User: My target is an LpdD-like chaperone-like domain-containing protein from Paenibacillaceae, possibly just one domain, and my binder is an 89-residue minibinder.

Target: MSSQKIDSKWSEAIRIRSIRMGVDVAFIVTGGKAHIGAAATAYWSEDGNVRVNALSLPGHREEELAAELATMASRSLRRTVAVVAGLHFEQPTKQDIEAIVAEARNKMKQVLNGESGTTE

Starting binder: HSPDAEMEELIQAIAELIDVLLEEFNDSDDDDDDDDDDDDDDDDDGDLSSRQRRAAIIAVLEHILKVLVERNGLPWEPIQAELDKYRGG

In silico complex, binder last:
Amino acid sequence: MSSQKIDSKWSEAIRIRSIRMGVDVAFIVTGGKAHIGAAATAYWSEDGNVRVNALSLPGHREEELAAELATMASRSLRRTVAVVAGLHFEQPTKQDIEAIVAEARNKMKQVLNGESGTTE
Amino acid sequence: HSPDAEMEELIQAIAELIDVLLEEFNDSDDDDDDDDDDDDDDDDDGDLSSRQRRAAIIAVLEHILKVLVERNGLPWEPIQAELDKYRGG
Repeated sequence: MSSQKIDSKWSEAIRIRSIRMGVDVAFIVTGGKAHIGAAATAYWSEDGNVRVNALSLPGHREEELAAELATMASRSLRRTVAVVAGLHFEQPTKQDIEAIVAEARNKMKQVLNGESGTTE
Repeated sequence: HSPDAEMEELIQAIAELIDVLLEEFNDSDDDDDDDDDDDDDDDDDGDLSSRQRRAAIIAVLEHILKVLVERNGLPWEPIQAELDKYRGG
């Protein structure tokens, strides 16, 4: 009846939203009491490589996650991708951080499968 | 697909992105006017005020949007105009 239990605090706590930016895409990754912490933009250079620019705000460590997600999405979509990340959890353990990163990666894969695999 | 339609679509997407970022990362907007505003606040740097959160969002937007417009060969001035709507309030 009131089954408002937490199945996985990472699955419920992390969200990815997408916004089309013309032919490119922005993803917004949030979790916890989010304050914006990092952003990354990945794009295909003319030499056929994916390049990434990342920005980290002071006191935040989401830069590596944002860069990884942007790179993954840019390779999959073959477009410029921006990722904006703000993940703030109080006193996470090292295991919490690893689980958060894994969940964010998993959700990005799900979003990319839906976008690349749903054209009939 | 005319260039004008492409630019208009991009501007609308940028406006949506700004709105989403403000909602997601400036959601606790319960205090810009609530605090009785002592006027000597220049040496705050531990707490993020609503104004500081907005400035961080704008800085991130400028960073990522400059890459996007460069990659698409689009002019920066309309993007600046859109960002300016949010910079002052």

Where do they meet?

Model: Two binder helices cover target strands and neighbouring loops. The site includes hydrophobic Met21, Ile28, Ile36 and Val84, and charged Arg15, Arg17 and Asp24. All structures and effects here are computed predictions of the interface, not measurements.

User: Would the binder mutant L17Q+E24N+I57E lose its predicted grip?

Model: Yes, drastically, and no reliable pose emerges. The mutations remove Glu24's salt bridge to target Arg17 and put polar groups where Leu17 and Ile57 meet hydrophobic target residues, probably an expensive burial.

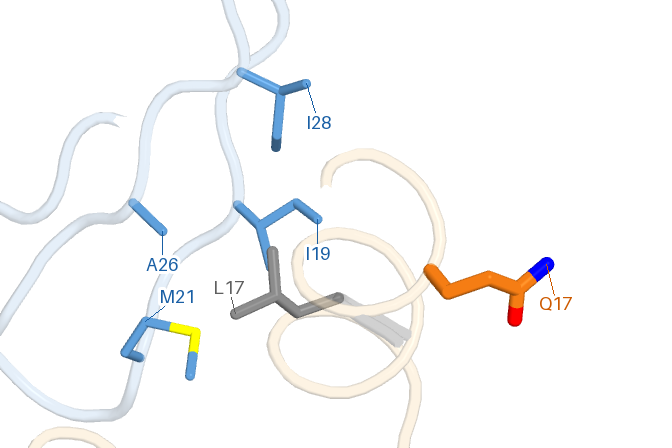
L17Q overlaid on the earlier pose near Ile19, Met21, Ala26 and Ile28, with the old side chain gray, the new orange and target residues blue. Each close-up shows one of several predicted models, with close polar atoms joined by dashes; the description keeps to bonds found in a majority of the models.

User: Does E16K+E24P+I57K weaken or strengthen the modelled association?

Model: It weakens it greatly, leaving the pose uncertain. Proline cannot keep the salt bridge and may distort the first helix, while Lys57 brings charge toward target Ile36.

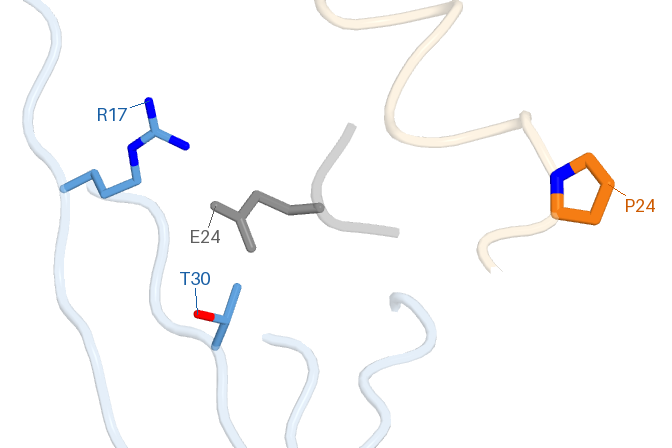
E24P overlaid on the earlier pose near target Arg17 and Thr30.

User: Does H1R+E6L+L68E+N72H sacrifice predicted binding strength?

Model: No, strength improves, making this the current lead. Leu6 gains packing on target Gly22, His72 retains the hydrogen bond to target Asp24, and binder Arg53 reaches target His35. These may outweigh Glu68, which gives up leucine's contacts with target Met21 and Thr80 and sits near the like-charged Asp24.

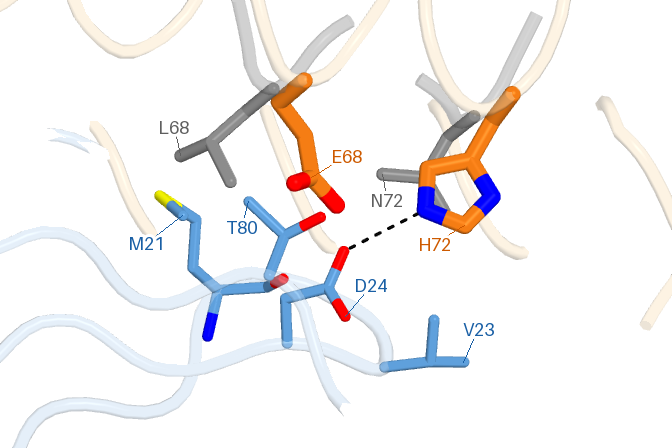
L68E and N72H near target Met21, Val23, Asp24 and Thr80.

User: With L6F+E9W+I57D+I64L added, do we lose predicted affinity?

Model: Yes, it falls sharply, with no dependable pose. Asp57 may suit target Ile36 poorly, though the aromatics near target Gly22 or the reshaped residue 64 could also contribute.

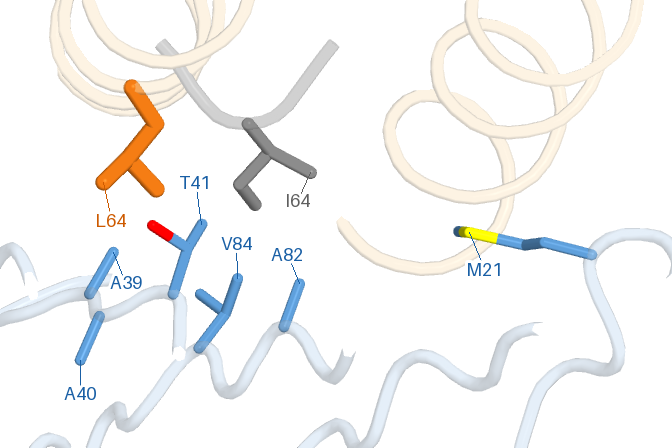
I64L near target Met21, Thr41, Ala82 and Val84.

User: Would L17K+F25L+R71K loosen the modelled grip?

Model: Yes, severely, and the binder cannot be placed reliably. Lys17 puts charge by target Ile19, and leucine probably underfills the pocket Phe25 occupies among target Ile28, Ile36 and Val84.

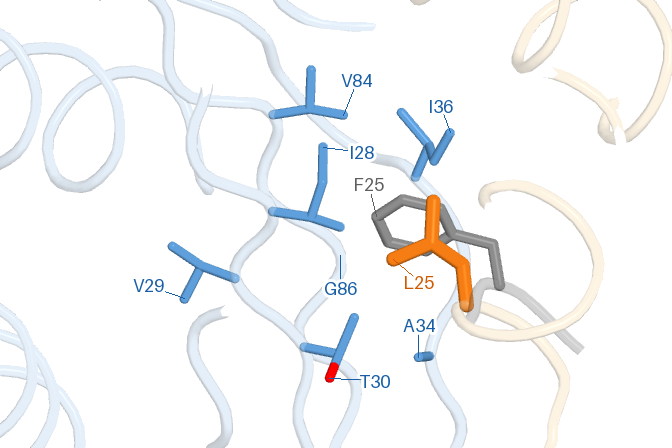
F25L near target Ile28, Thr30, Ile36 and Val84.

User: Does E16R+D39N+D44P weaken or strengthen the predicted association?

Model: It strengthens it, and this becomes the current lead. Residue 16 trades packing on target Ile19 for a hydrogen bond to the backbone of target Arg20. Binder Glu23 gains a salt bridge to target Arg17, although Arg53 loses target His35. The loop mutations make no lasting contact, so the gain plausibly comes from the helix.

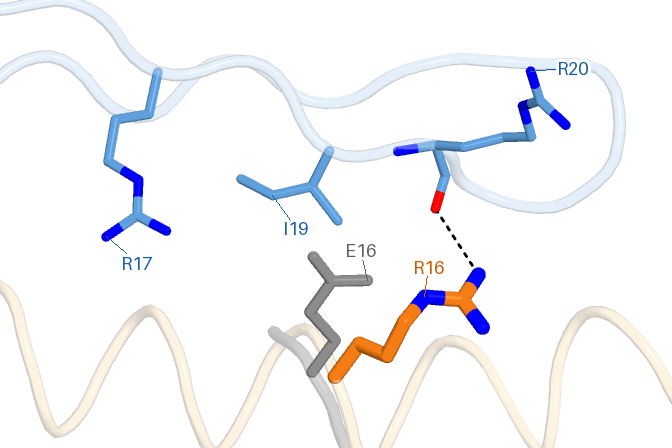
E16R near target Arg17, Ile19 and Arg20.

User: Does F25W+L65A+E68M sacrifice computed strength?

Model: Yes, strength drops. Trp25 keeps only target His35 and Ile36 from phenylalanine's pocket, suggesting it is too bulky. Ala65 loses target Met21, and the bonds from binder Arg16 and Glu23 disappear, though Met68 gains packing.

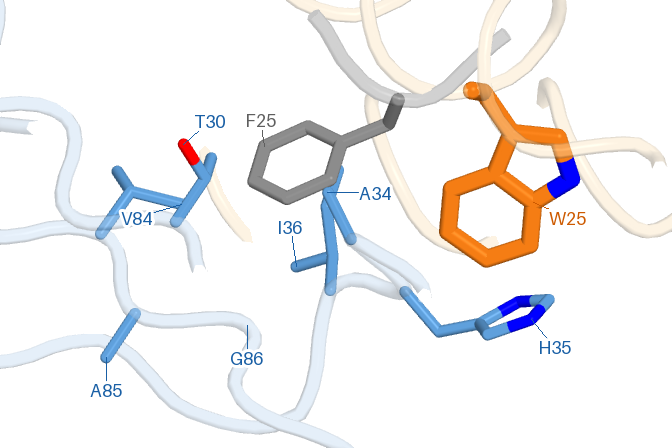
F25W near target Thr30, His35, Ile36 and Val84.

User: If we make I57L+V60I+E68N, do we lose predicted affinity?

Model: Yes, a great deal, which the contacts don't explain. Leu57 still meets target Ile36, Ile60 adds target Ile36 and Leu55, and Asn68 hydrogen-bonds to target Asp24.

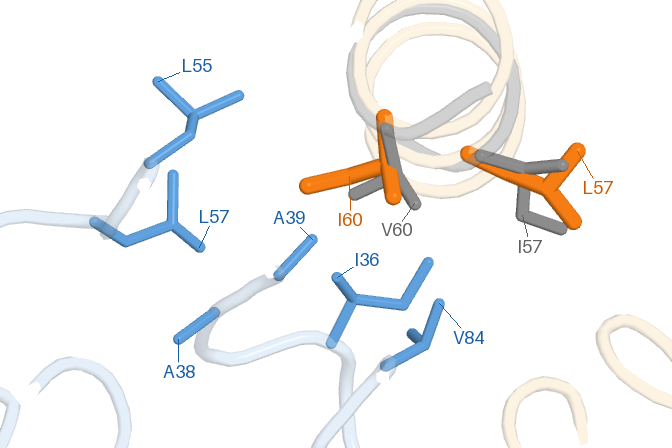
V60I and I57L near target Ile36, Ala39, Leu55 and Val84.

User: Would L10F+E24D+V60A lose its modelled grip?

Model: Yes, substantially. The binder's shorter Asp24 still pairs with target Arg17 but misses Arg15, which the current lead's glutamate reaches. Ala60 loses target Val84, probably leaving a gap, while Phe10 stays on target Met21.

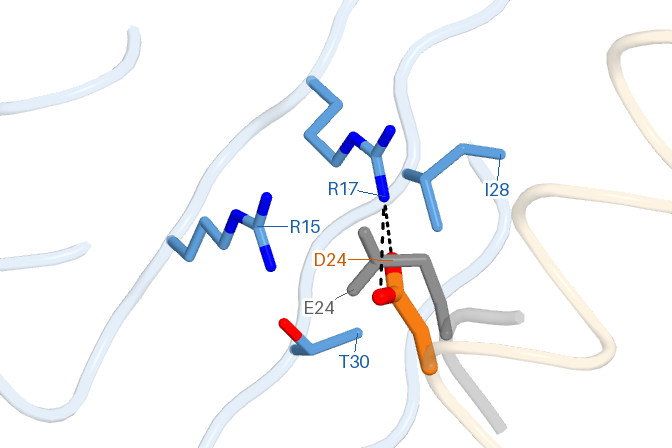
E24D near target Arg15, Arg17 and Thr30.

User: Does A13R+E24D+S28E+L65E weaken or strengthen the computed association?

Model: It weakens it greatly, with no trustworthy pose. Besides shortening Glu24, it puts charges at binder positions 13 and 65, both beside target Met21, which likely prefers nonpolar company.

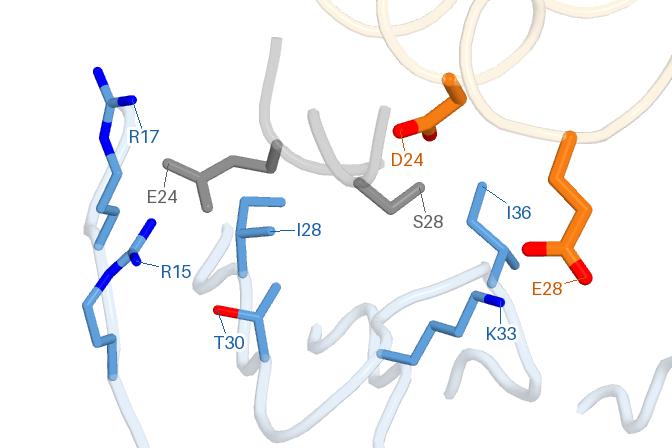
E24D and S28E overlaid on the earlier pose near target Arg15, Arg17 and Lys33.

User: Does L21E+E24R+S28T sacrifice predicted strength?

Model: Yes, heavily, and the pose is unresolved. Binder Arg24 would face the target's arginines, inviting repulsion, and Glu21 would bury charge where leucine meets target Ile28 and Val84.

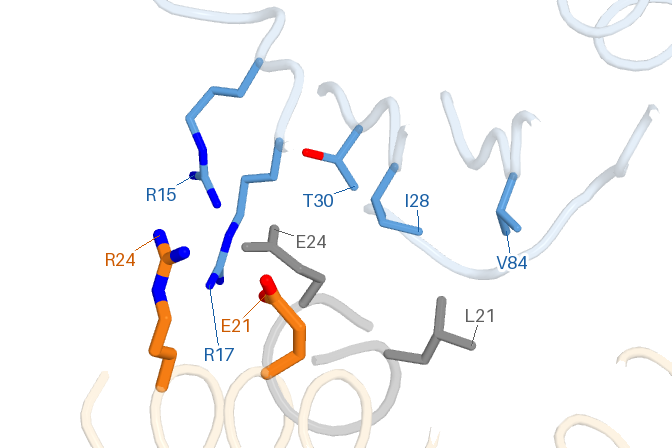
E24R and L21E overlaid on the earlier pose near target Arg15, Arg17, Ile28 and Val84.

User: With E24A+A56L+I64K, do we lose modelled affinity?

Model: Yes, it plunges, and no clear pose forms. Ala24 cannot make salt bridges, and Lys64 places charge where isoleucine rests on target Met21 and Ala82. Either could be costly.

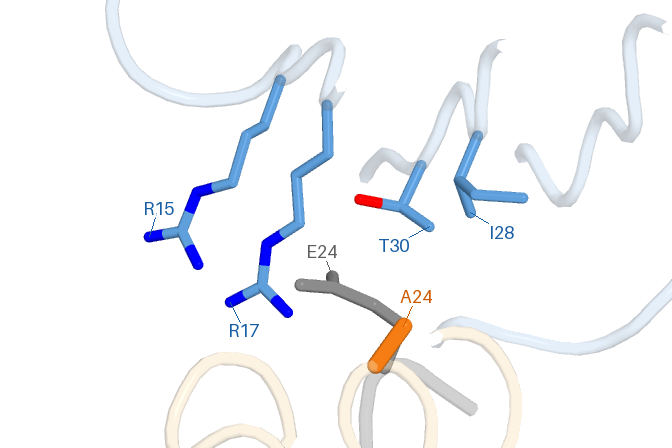
E24A near target Arg15, Arg17 and Thr30.

User: Would I18V+D42E+E68M loosen the predicted grip?

Model: No, it tightens, and this is now the current lead. Met68 removes the like-charge pairing with target Asp24 and restores packing on target Met21 and Thr80. Val18 and Glu42 make no steady contact, so methionine is the likeliest contributor, although it did not rescue F25W+L65A+E68M.

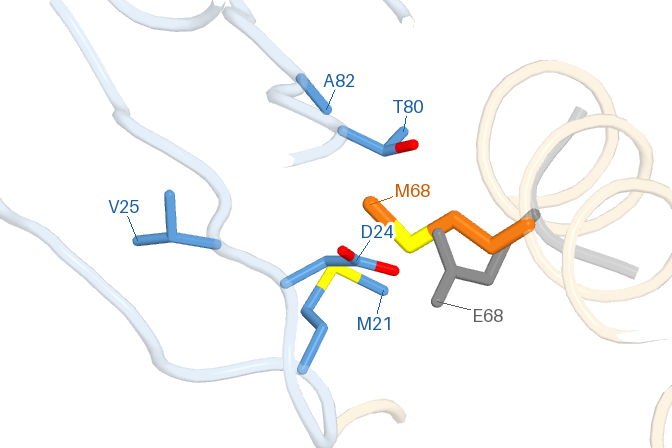
E68M near target Met21, Asp24 and Thr80.

User: Does L10I+E24Y+H63A+V67L weaken or strengthen the modelled association?

Model: It weakens it considerably. Tyr24 hydrogen-bonds to target Arg15 and Arg17 but lacks glutamate's charge. Ala63 loses the backbone bond to target Asn53, Ile10 only grazes target Met21, and Leu67 leaves target Tyr43, so the cost may be shared.

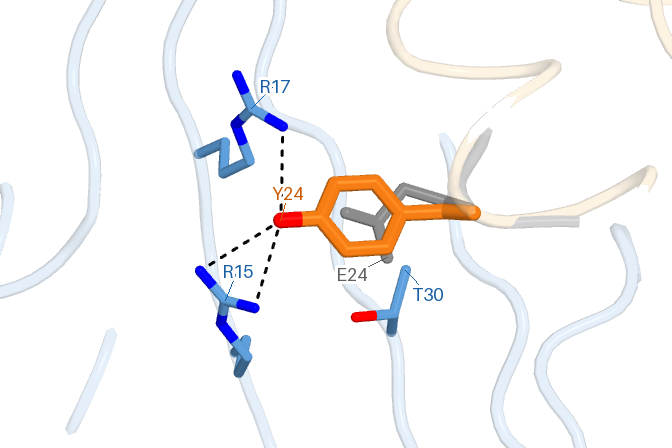
E24Y near target Arg15, Arg17 and Thr30.

User: Does L21I+V60M+R71F sacrifice computed strength?

Model: Yes, by a wide margin. Met60 spreads toward target Leu55 and Leu57, but both it and Ile21 lose target Val84. Phe71 keeps target Tyr43 yet drops arginine's backbone bond to target Trp44. Broader contact apparently does not mean better fit.

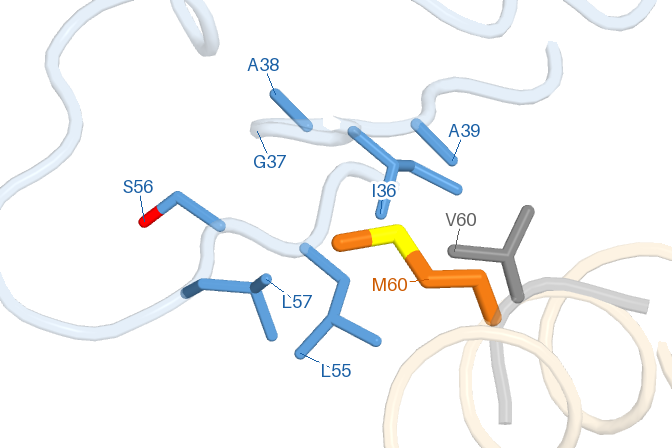
V60M near target Ile36, Ala39, Leu55 and Leu57.

User: If we make I57F+H63F+L65M+R71I, do we lose predicted affinity?

Model: No, it stays about the same, and the current lead stands. Phe57 and Met65 keep their hydrophobic partners. Phe63 adds packing on target Ala39, Ala40 and Thr41, perhaps offsetting the lost backbone bonds to target Asn53 and Trp44.

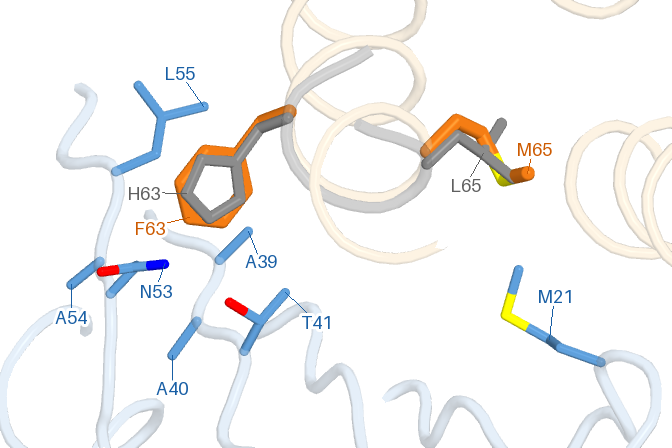
H63F and L65M near target Met21, Ala39, Thr41, Asn53 and Leu55.

User: Which design is best overall, and what does this target want?

Model: The best carries H1R+E6L+E16R+I18V+D39N+D42E+D44P+L68M+N72H relative to the start, with far better predicted binding and a confidently modelled interface.

Final binder: RSPDALMEELIQAIARLVDVLLEEFNDSDDDDDDDDDDNDDEDPDGDLSSRQRRAAIIAVLEHILKVMVERHGLPWEPIQAELDKYRGG

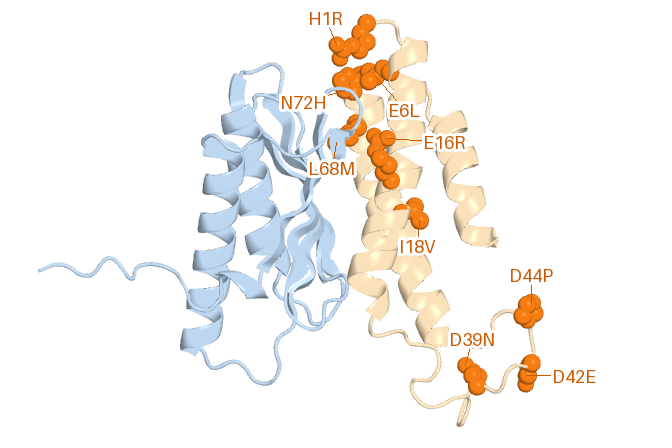
The final complex, with the target pale blue, the binder pale orange and side chains that differ from the start as orange spheres.

Because mutations come in groups, individual roles are inferred. The predictions favor a closely fitted hydrophobic core: binder Leu21, Phe25 and Val60 around target Val84, a nonpolar residue 57 on target Ile36, and binder Leu10, Leu17, Ile64, Leu65 and Met68 around target Met21.

At the rim, they favor binder Glu24, long and negative enough to pair with target Arg15 and Arg17, supported by Glu23. Binder Arg16, His63, Arg71 and His72 supply hydrogen bonds, though positions 63 and 71 can tolerate hydrophobic replacements in combination.

They disfavor replacing Glu24, resizing Phe25 or Val60, and putting charge at binder positions 17, 21, 57 or 64.